# Tuning an antibody Fv against a helix-turn-helix protein

The starting design is an antibody Fv, a paired VH and VL, and the prediction cannot settle on how it sits against its target. That target is a helix-turn-helix protein from Bacteroidota, possibly one domain of a longer chain.

Target sequence: MEGRKLRCTQQVAILIRHLRRKKEYSQEYMAAHLDISQNAYSKLETGKIPMTIDRLCEVARILDIAPSDLLAEINADHHL

Starting design: VH: QVQLQESGPGLVKPSETLSLTCTVSGFSLSHAVLHWVRQAPGKGLEWLGVIYGLGKTKYNTPFTSRLTISVDTSKNQFSLKLSSVTAADTAVYYCARAGDGYLDHWGQGTLVTVSS VL: EIVLTQSPDFQSVTPKEKVTITCRASQSIDTSLHWYQQKPDQSPKLLIKHASTLHSGIPSRFSGSGSGTDFTLTINSLEAEDAATYYCQQNFDMQYTFGQGTKLEIK

Computed backbone of the complex, before any changes:
């Protein structure tokens, strides 16, 4: 990770996976609380599909972290 | 060690409610994913439904009007209730814990016969 | 509803031979397919998860392959203890389904 800058989507995916595993939640548990399939959730966690702002807030709520704190943890490579 | 054990009456009369419990140990109920599956004698496996942690459920579509899955944390038990039973509901009933989309721990099953 | 159709329904097999069982899904389910073994009067036992990943403690003679709609369970050198009924199961959506089962008997 340290040798190459990851896109925000990938950084969020990595952080979400870490936080989920720390809480010992399965992917199926997360998927059920987001009302999506486990397959769709897996794609969010691997960074293969974009995450909407609403979806980010839902994930943060399940993981008991403020969306702003979650965003603060990523090393975003964006210009704003 | 993960363990699951189904229990309940072996015989239920038609039109009554089938009520089963699954007593569990070796994992946390608060974020467990627990399924109920049944198997009519000589037939294949039929998925009934799932409970996610302490209350969110999904049911197989044909059963949505008759099936209730619940949890009692004080007893380490999950419960299944199937109302208005007929002979077609005679089956071995299993509870099973899910991993990521697969059922990796199963109870021994309990036979329920629906008969007058 | 996602329908899983297994083939064959029944197969009589000789020890040490290679056995192939198929599962066909009515729509693409990516790799969200799992295989179970059930012996008479026993609970199902997980063999293969996510189409091709061998579950812990399962002998290496079992393998799985496929993605999308066509999936295969292979037993590379059949042993007598492998006589059982085999089921595929999908979790692509929130309505889990099982295949109808494939019964293997020893010749």
């Amino acid at each position: 990770m340290e040798g190459r800058k990851l896109r925000c989507t990938q950084q969020v995916a990595i952080l979400i996976r870490h936080l989920r595993r720390k809480k010992e939640y399965s992917q199926e548990y997360m998927a059920a609380h987001l009302d999506i399939s486990q397959n769709a959730y897996s794609k969010l966690e691997t960074g293969k599909i974009p995450m909407t702002i609403d979806r980010l807030c839902e994930v943060a709520r399940i993981l008991d972290i403020a969306p702003s704190d979650l965003l603060a943890e990523i090393n975003a490579d964006h210009h704003l | 060690q993960v363990q699951l054990q189904e229990s309940g009456p072996g015989l239920v009369k038609p039109s009554e409610t089938l009520s089963l419990t699954c007593t569990v140990s070796g994992f946390s109920l608060s974020h467990a994913v627990l399924h109920w599956v049944r198997q009519a004698p000589g037939k294949g496996l039929e998925w009934l439904g799932v409970i996610y942690g302490l209350g969110k459920t999904k049911y197989n579509t044909p059963f949505t009007s008759r099936l209730t899955i619940s949890v009692d944390t004080s007893k380490n038990q999950f419960s299944l209730k199937l109302s208005s039973v007929t002979a077609a509901d005679t089956a071995v009933y299993y509870c099973a814990r899910a991993g990521d989309g697969y059922l990796d721990h199963w109870g021994q099953g309990t036979l329920v016969t629906v008969s007058s | 509803e996602i329908v899983l159709t297994q083939s064959p329904d029944f197969q009589s097999v000789t020890p040490k031979e290679k056995v192939t069982i198929t599962c066909r899904a009515s729509q693409s389910i990516d790799t969200s397919l799992h295989w179970y073994q059930q012996k008479p009067d026993q609970s199902p036992k997980l063999l293969i998860k996510h189409a091709s990943t061998l579950h812990s403690g399962i002998p290496s003679r079992f393998s799985g392959s496929g993605s999308g709609t066509d999936f295969t369970l292979t037993i590379n050198s059949l042993e007598a203890e492998d006589a059982a009924t085999y089921y595929c199961q999908q979790n692509f959506d929130m309505q889990y389904t099982f295949g109808q089962g494939t019964k293997l008997e020893i010749k």

Every structure and outcome here is computed rather than measured, with each effect judged from a predicted interface. Residues are numbered sequentially along each chain, without an antibody numbering scheme. Each variant is built on the best design so far, called the parent, and compared with it.

## 1. VH G101->L and VL S32->D

With VH G101->L and VL S32->D, the Fv is predicted to bind more loosely. The first substitution adds hydrophobic bulk at a flexible point in CDR-H3, and the second puts a negative charge in CDR-L1. Neither design docks reliably, so contacts cannot say which is responsible. Both substitutions are dropped.

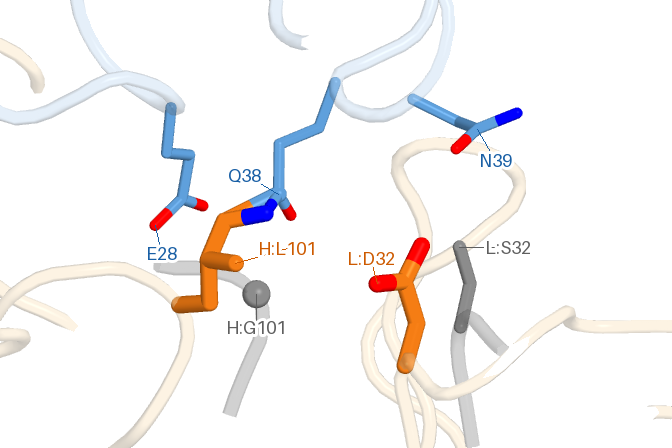
VH G101->L and VL S32->D with target E28, Q38 and N39, showing old side chains in gray, new ones in orange and target residues in blue. Dashes in these pictures mark polar contacts in a single prediction; the discussion ignores those that don't recur across predictions.

## 2. VH K56->V

With VH K56->V, the modelled binder holds the target less firmly. A long, positively charged side chain in CDR-H2 becomes short and nonpolar. The charge or the reach may matter, but there is no dependable pose to check this against. The lysine stays.

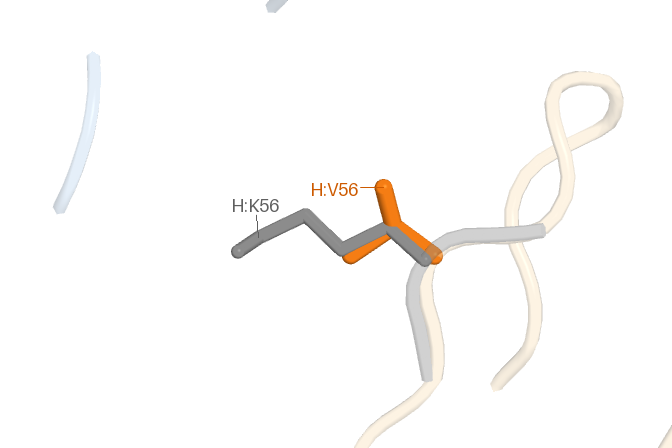
VH K56->V, with the old binder laid onto the new pose and no target residue near enough to draw.

## 3. VH Y52->W

The VH Y52->W variant's predicted affinity decreases. Tryptophan keeps this CDR-H2 position aromatic, but enlarges the ring system and removes the hydroxyl. The Fv's placement remains uncertain, leaving the loss unexplained, and the parent keeps its tyrosine.

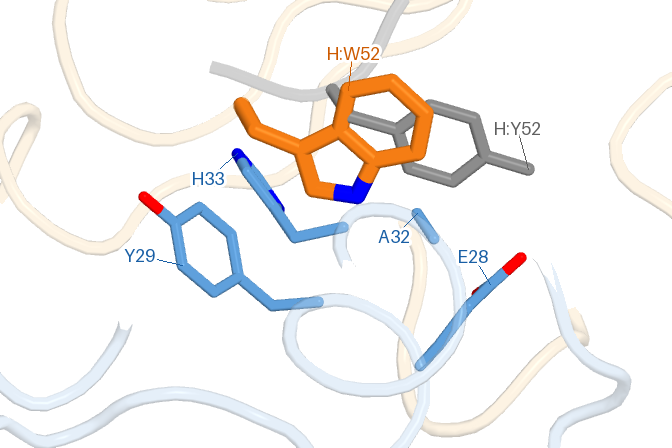
VH Y52->W with target E28, Y29, A32 and H33.

## 4. VH S30->I and VH G101->H

Combining VH S30->I in CDR-H1 with VH G101->H in CDR-H3 gives looser predicted binding, still without a settled pose. Both variants that replace VH G101 have lost ground, which may reflect a need for glycine's small size or flexibility, though each carries a second substitution. The starting design remains the parent.

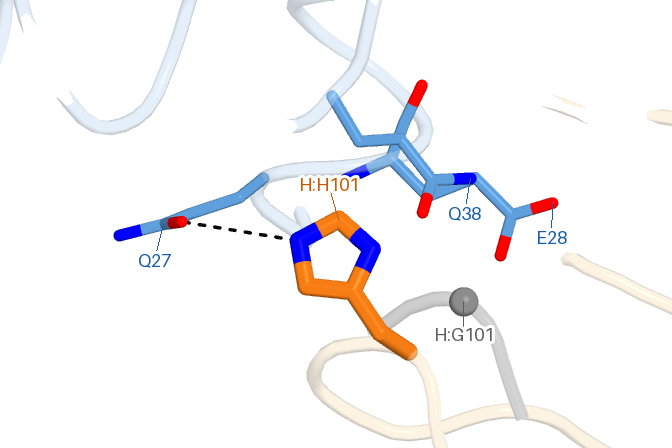
VH G101->H with target Q27, E28 and Q38.

## 5. VH G55->T

With VH G55->T, the binder is expected to hold the target more firmly. The complex now has a pose clear enough to read, yet the new threonine in CDR-H2 makes no consistent contact with the target. Threonine permits fewer backbone shapes than glycine, so it may help indirectly by steadying the loop. This variant becomes the parent.

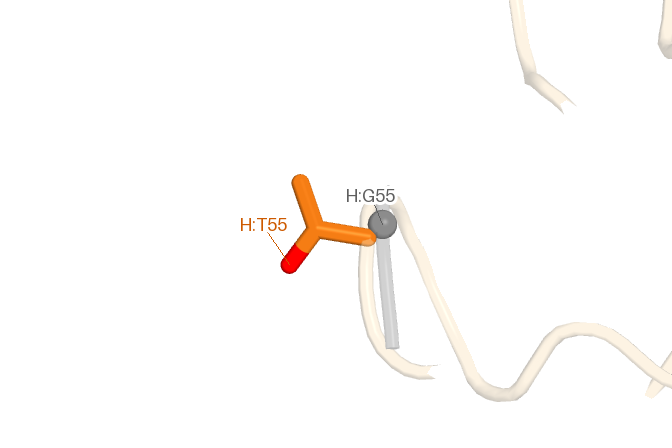
VH G55->T, with no target residue close enough to show.

## 6. VH H31->Y

The VH H31->Y variant's computed affinity is roughly maintained. In CDR-H1, the histidine hydrogen-bonds to target Y25 and rests against target Y25 and Y29. Tyrosine keeps that packing and extends it to target E24, but gives up the hydrogen bond.

Elsewhere, VH D100 and G101 gain hydrogen bonds with target E28, and VL M94 meets target D35. The gains and the loss may offset each other, and the substitution is not kept.

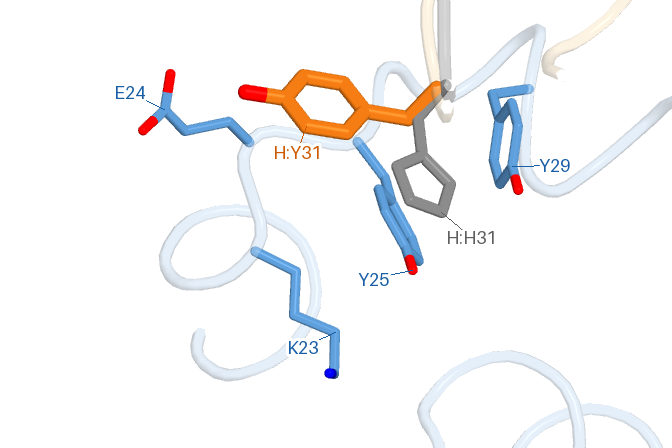
VH H31->Y with target K23, E24, Y25 and Y29.

## 7. VL S32->Y

VL S32->Y is predicted to bind much like the parent. The CDR-L1 serine only grazes target N39, whereas the larger tyrosine lies against target Q38 and N39. VH D100 also gains hydrogen bonds to target Q38 and the target E28 backbone, and VL M94 packs against that glutamate. The extra contacts bring no clear benefit, so the serine stays.

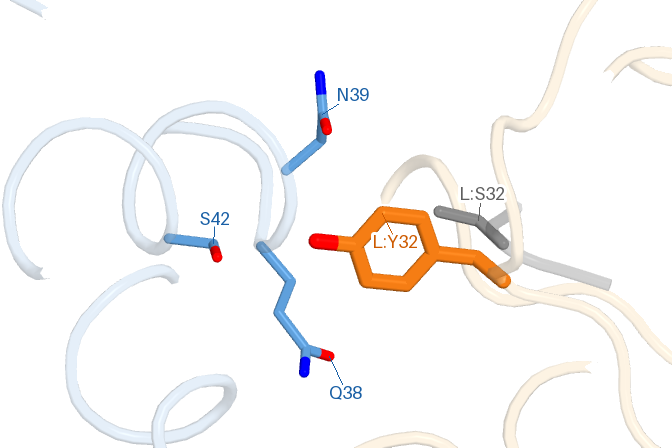
VL S32->Y with target Q38, N39 and S42.

## 8. VH Y52->R and VH A98->S

With VH Y52->R and VH A98->S, the modelled binder holds the target about as firmly as before. The tyrosine covers target E28, Y29 and A32, while arginine retains only the alanine contact. In CDR-H3, serine turns a glancing contact with target E28 into a hydrogen bond, and the backbones of VH G99 and G101 bond to that residue too.

Meanwhile, VH H31 loses its hydrogen bond to target Y25, VH K56 its salt bridge with target D35, and VL M94 its packing against target A32. One substitution may be cancelling the other, but this pair alone cannot show it. The parent is unchanged.

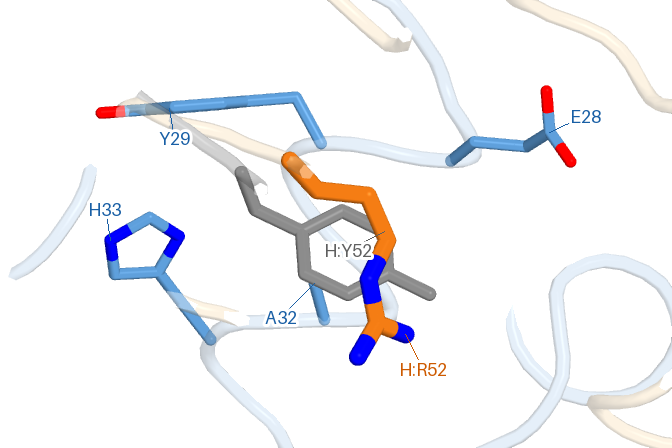
VH Y52->R with target E28, Y29, A32 and H33.

## 9. VH A98->S

With VH A98->S alone, predicted affinity increases. Alanine's methyl group cannot hydrogen-bond to target E28, while serine's hydroxyl does, with little added bulk. The backbones of VH G99 and D100 also gain hydrogen bonds to this glutamate.

A carboxylate at an interface needs donors to replace the water it sheds, which plausibly explains the gain. The comparison with variant 8 also suggests that VH Y52->R was a cost there. VH A98->S is carried forward.

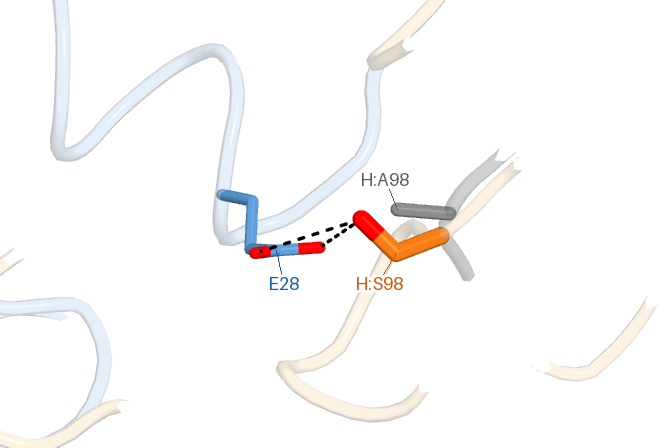
VH A98->S with target E28.

## 10. VH S98->H and VL D30->H

An Fv carrying VH S98->H and VL D30->H is predicted to bind far more loosely. In the parent, the serine bonds to target E28, and the CDR-L1 aspartate brushes target N39 and K43. With both histidines, the complex no longer has a reliable pose. A ring may be too large for the serine's place, though removing a negative charge near target K43 could also contribute. Neither is kept.

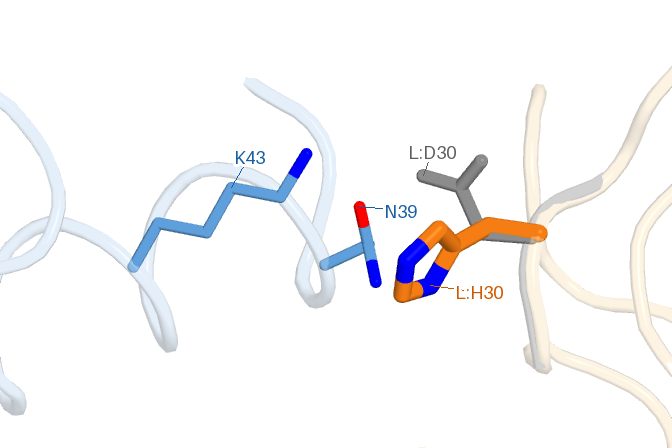
VL D30->H with target N39 and K43, the variant laid onto the earlier design's pose.

## 11. VH S30->D

With VH S30->D, the binder is expected to hold the target about as firmly as the parent does. Serine and aspartate both just skim target Y29. This CDR-H1 position seems peripheral enough to accept a charge without benefiting from it, and the parent stands.

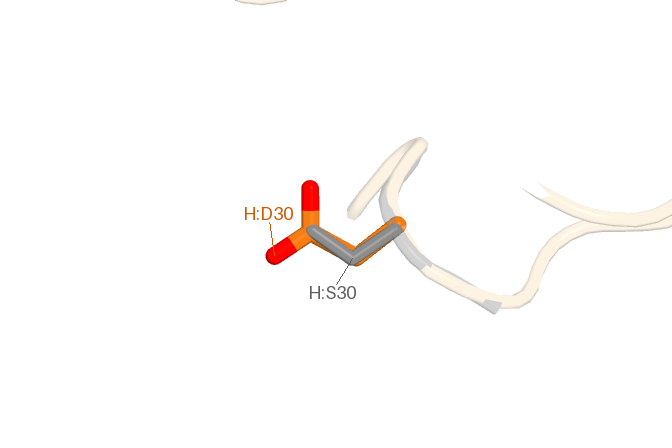
VH S30->D, with no target residue near enough to draw.

## 12. VH G99->R

The VH G99->R variant's predicted affinity falls. Glycine uses its backbone to hydrogen-bond with target S26 and E28, including a main-chain pairing with the latter. Arginine loses those bonds and makes only faint contact with target E24, S26 and E28.

New hydrogen bonds from VH D100 to target Q27 and Q38 do not make up the difference. A side chain here probably keeps the CDR-H3 backbone from fitting closely, and glycine is retained.

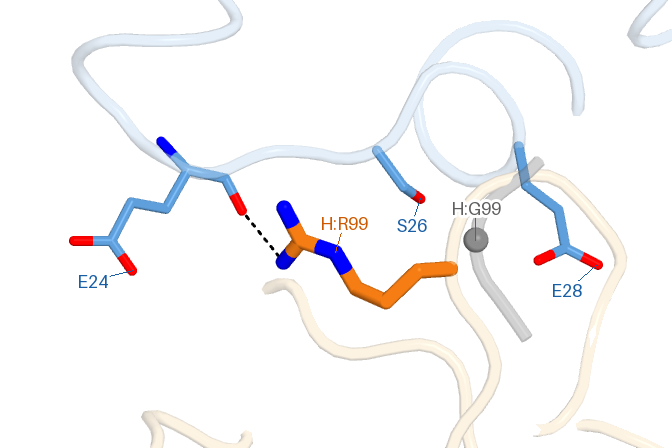
VH G99->R with target E24, S26 and E28.

## 13. VH K58->N and VL F92->Q

Together, VH K58->N and VL F92->Q give tighter predicted binding. Neither residue at VH 58, in CDR-H2, has a lasting target contact. In CDR-L3, phenylalanine packs against target N39, while glutamine only brushes target S37 and N39. VH Y52 and VL Y96 also stop packing against target E28, and VH D100 loses its backbone bond to it.

These contacts do not explain the improvement. Glutamine may suit the polar patch better, but neither substitution is tested alone. Both pass into the new parent.

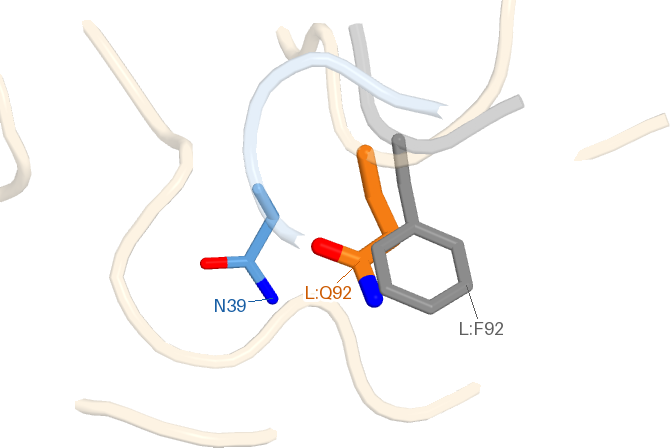
VL F92->Q with target N39.

## 14. VH G99->P and VL Q92->R

With VH G99->P and VL Q92->R, the modelled binder grips the target less firmly. Proline has no backbone NH to donate, and glycine's bonds to target S26 and E28 disappear. Target E28 also loses its contacts with VH V33, S98 and G101, while gaining others with VH Y52 and VL N91.

The arginine, like the glutamine before it, hardly reaches target N39. Disruption of CDR-H3 therefore looks the likelier cause, in line with variant 12, although the effects are not separated. Both substitutions are discarded.

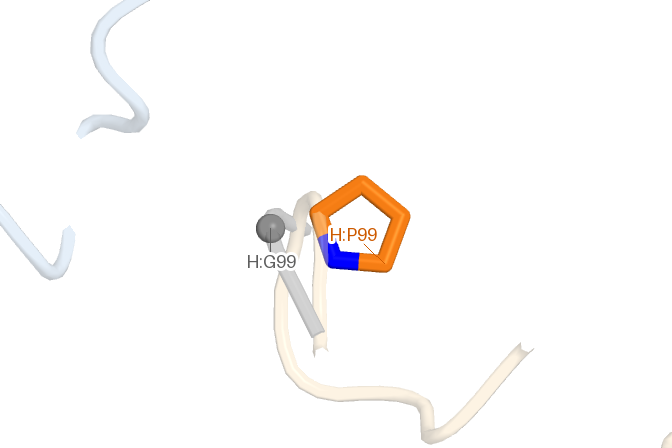
VH G99->P, with the old binder laid onto the new pose and no target residue close enough to show.

## 15. VH G53->M and VL Q92->S

Computed affinity drops sharply with VH G53->M and VL Q92->S. The CDR-H2 glycine lightly touches target Y29, whereas methionine spreads over target Y29, A32 and H33. At the same time, VH V33 and K56 lose their packing against those residues, so methionine may be displacing useful neighbors.

The serine also gives up glutamine's light contacts with target S37 and N39, and could share the blame. The parent stays as it is.

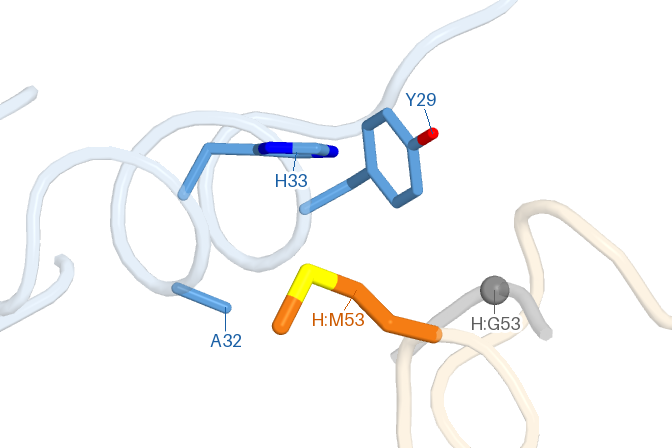
VH G53->M with target Y29, A32 and H33.

## 16. VH D100->R and VL Y96->K

VH D100->R with VL Y96->K is predicted to bind much more loosely. The CDR-H3 aspartate sits lightly against target Q27, E28 and Q38. Arginine packs against target Q27 but brings its positive charge near target R20.

In CDR-L3, lysine loses the tyrosine's hydrogen bond to target E28 and scarcely contacts it, despite the opposite charge. VL N91 also loses its bond to target Q38. Repulsion and lost hydrogen bonds could both contribute, and neither substitution is kept.

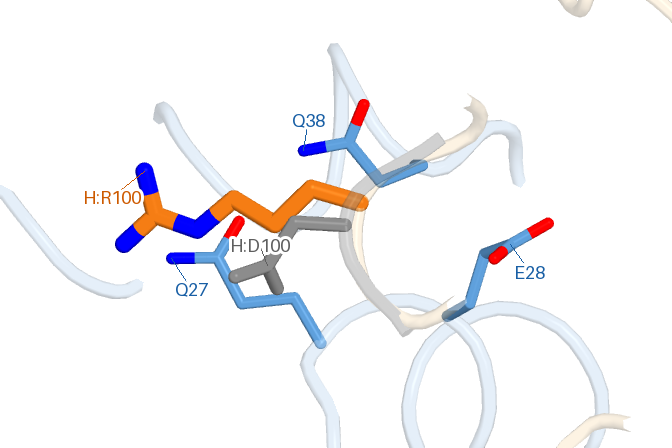
VH D100->R with target Q27, E28 and Q38.

## 17. VH V33->L

With VH V33->L, the binder is expected to hold the target far less firmly. Both side chains pack against target E28 and Y29 from CDR-H1, but the surroundings shift. VH H31 comes off target Y29, and VH K56 loses its packing against target A32 and its salt bridge with target D35.

New contacts with target Q27, H33 and N39 do not compensate. Leucine's extra carbon and different branching seem enough to upset a close fit, so valine stays.

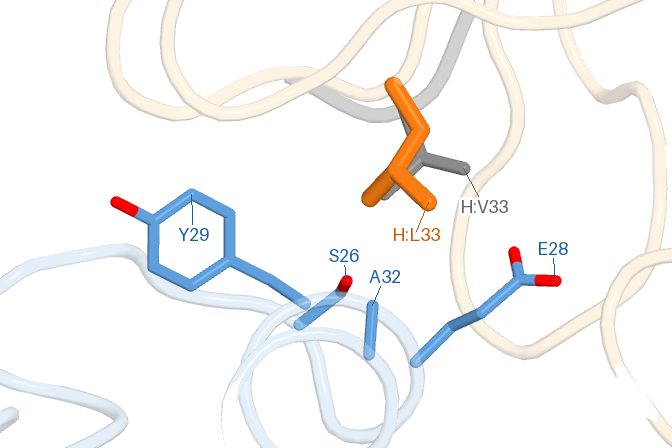
VH V33->L with target S26, E28, Y29 and A32.

## The final design and what the target wants

The best design is variant 13, which carries VH G55->T, VH K58->N, VH A98->S and VL F92->Q. Its predicted binding is far better than the starting design's, and its interface is modelled with moderate confidence.

Final design: VH: QVQLQESGPGLVKPSETLSLTCTVSGFSLSHAVLHWVRQAPGKGLEWLGVIYGLTKTNYNTPFTSRLTISVDTSKNQFSLKLSSVTAADTAVYYCARSGDGYLDHWGQGTLVTVSS VL: EIVLTQSPDFQSVTPKEKVTITCRASQSIDTSLHWYQQKPDQSPKLLIKHASTLHSGIPSRFSGSGSGTDFTLTINSLEAEDAATYYCQQNQDMQYTFGQGTKLEIK

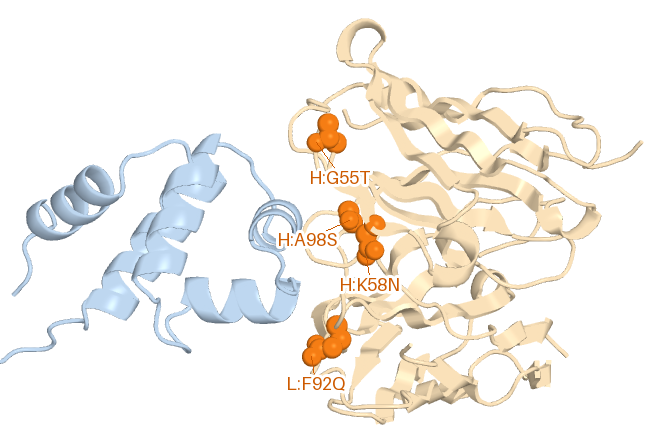
The whole final complex, with the target in pale blue, the binder in pale orange and side chains that differ from the start as orange spheres.

Above all, the predictions favor a close set of hydrogen bonds around target E28. These come from a small hydroxyl side chain at VH 98, glycine backbones at VH 99 and 101, and tyrosine at VL 96. VH G99 also bonds to target S26.

Beside that polar center, they favor closely sized packing: VH V33 against target E28 and Y29, VH H31 against target Y25 and Y29, and VH Y52 and VL M94 against target A32. The long, positive VH K56 lies along target A32 and H33 and forms a salt bridge with target D35. The polar VL D30 and N91 hydrogen-bond to target N39 and Q38, respectively. Threonine at VH 55 is favored without steady contact, and VH N58 and VL Q92 are supported only as a pair.

The predictions argue against enlarging VH V33, replacing VH G99 or K56, and swapping VH Y52 for tryptophan or arginine. Bulk at VH 53, 98 or 101 and positive charge at VH 100 or VL 96 also look risky, though that evidence comes from paired substitutions. Added contacts alone are a poor guide on this target, where the modelled interface appears to depend more on a snug fit around its glutamate.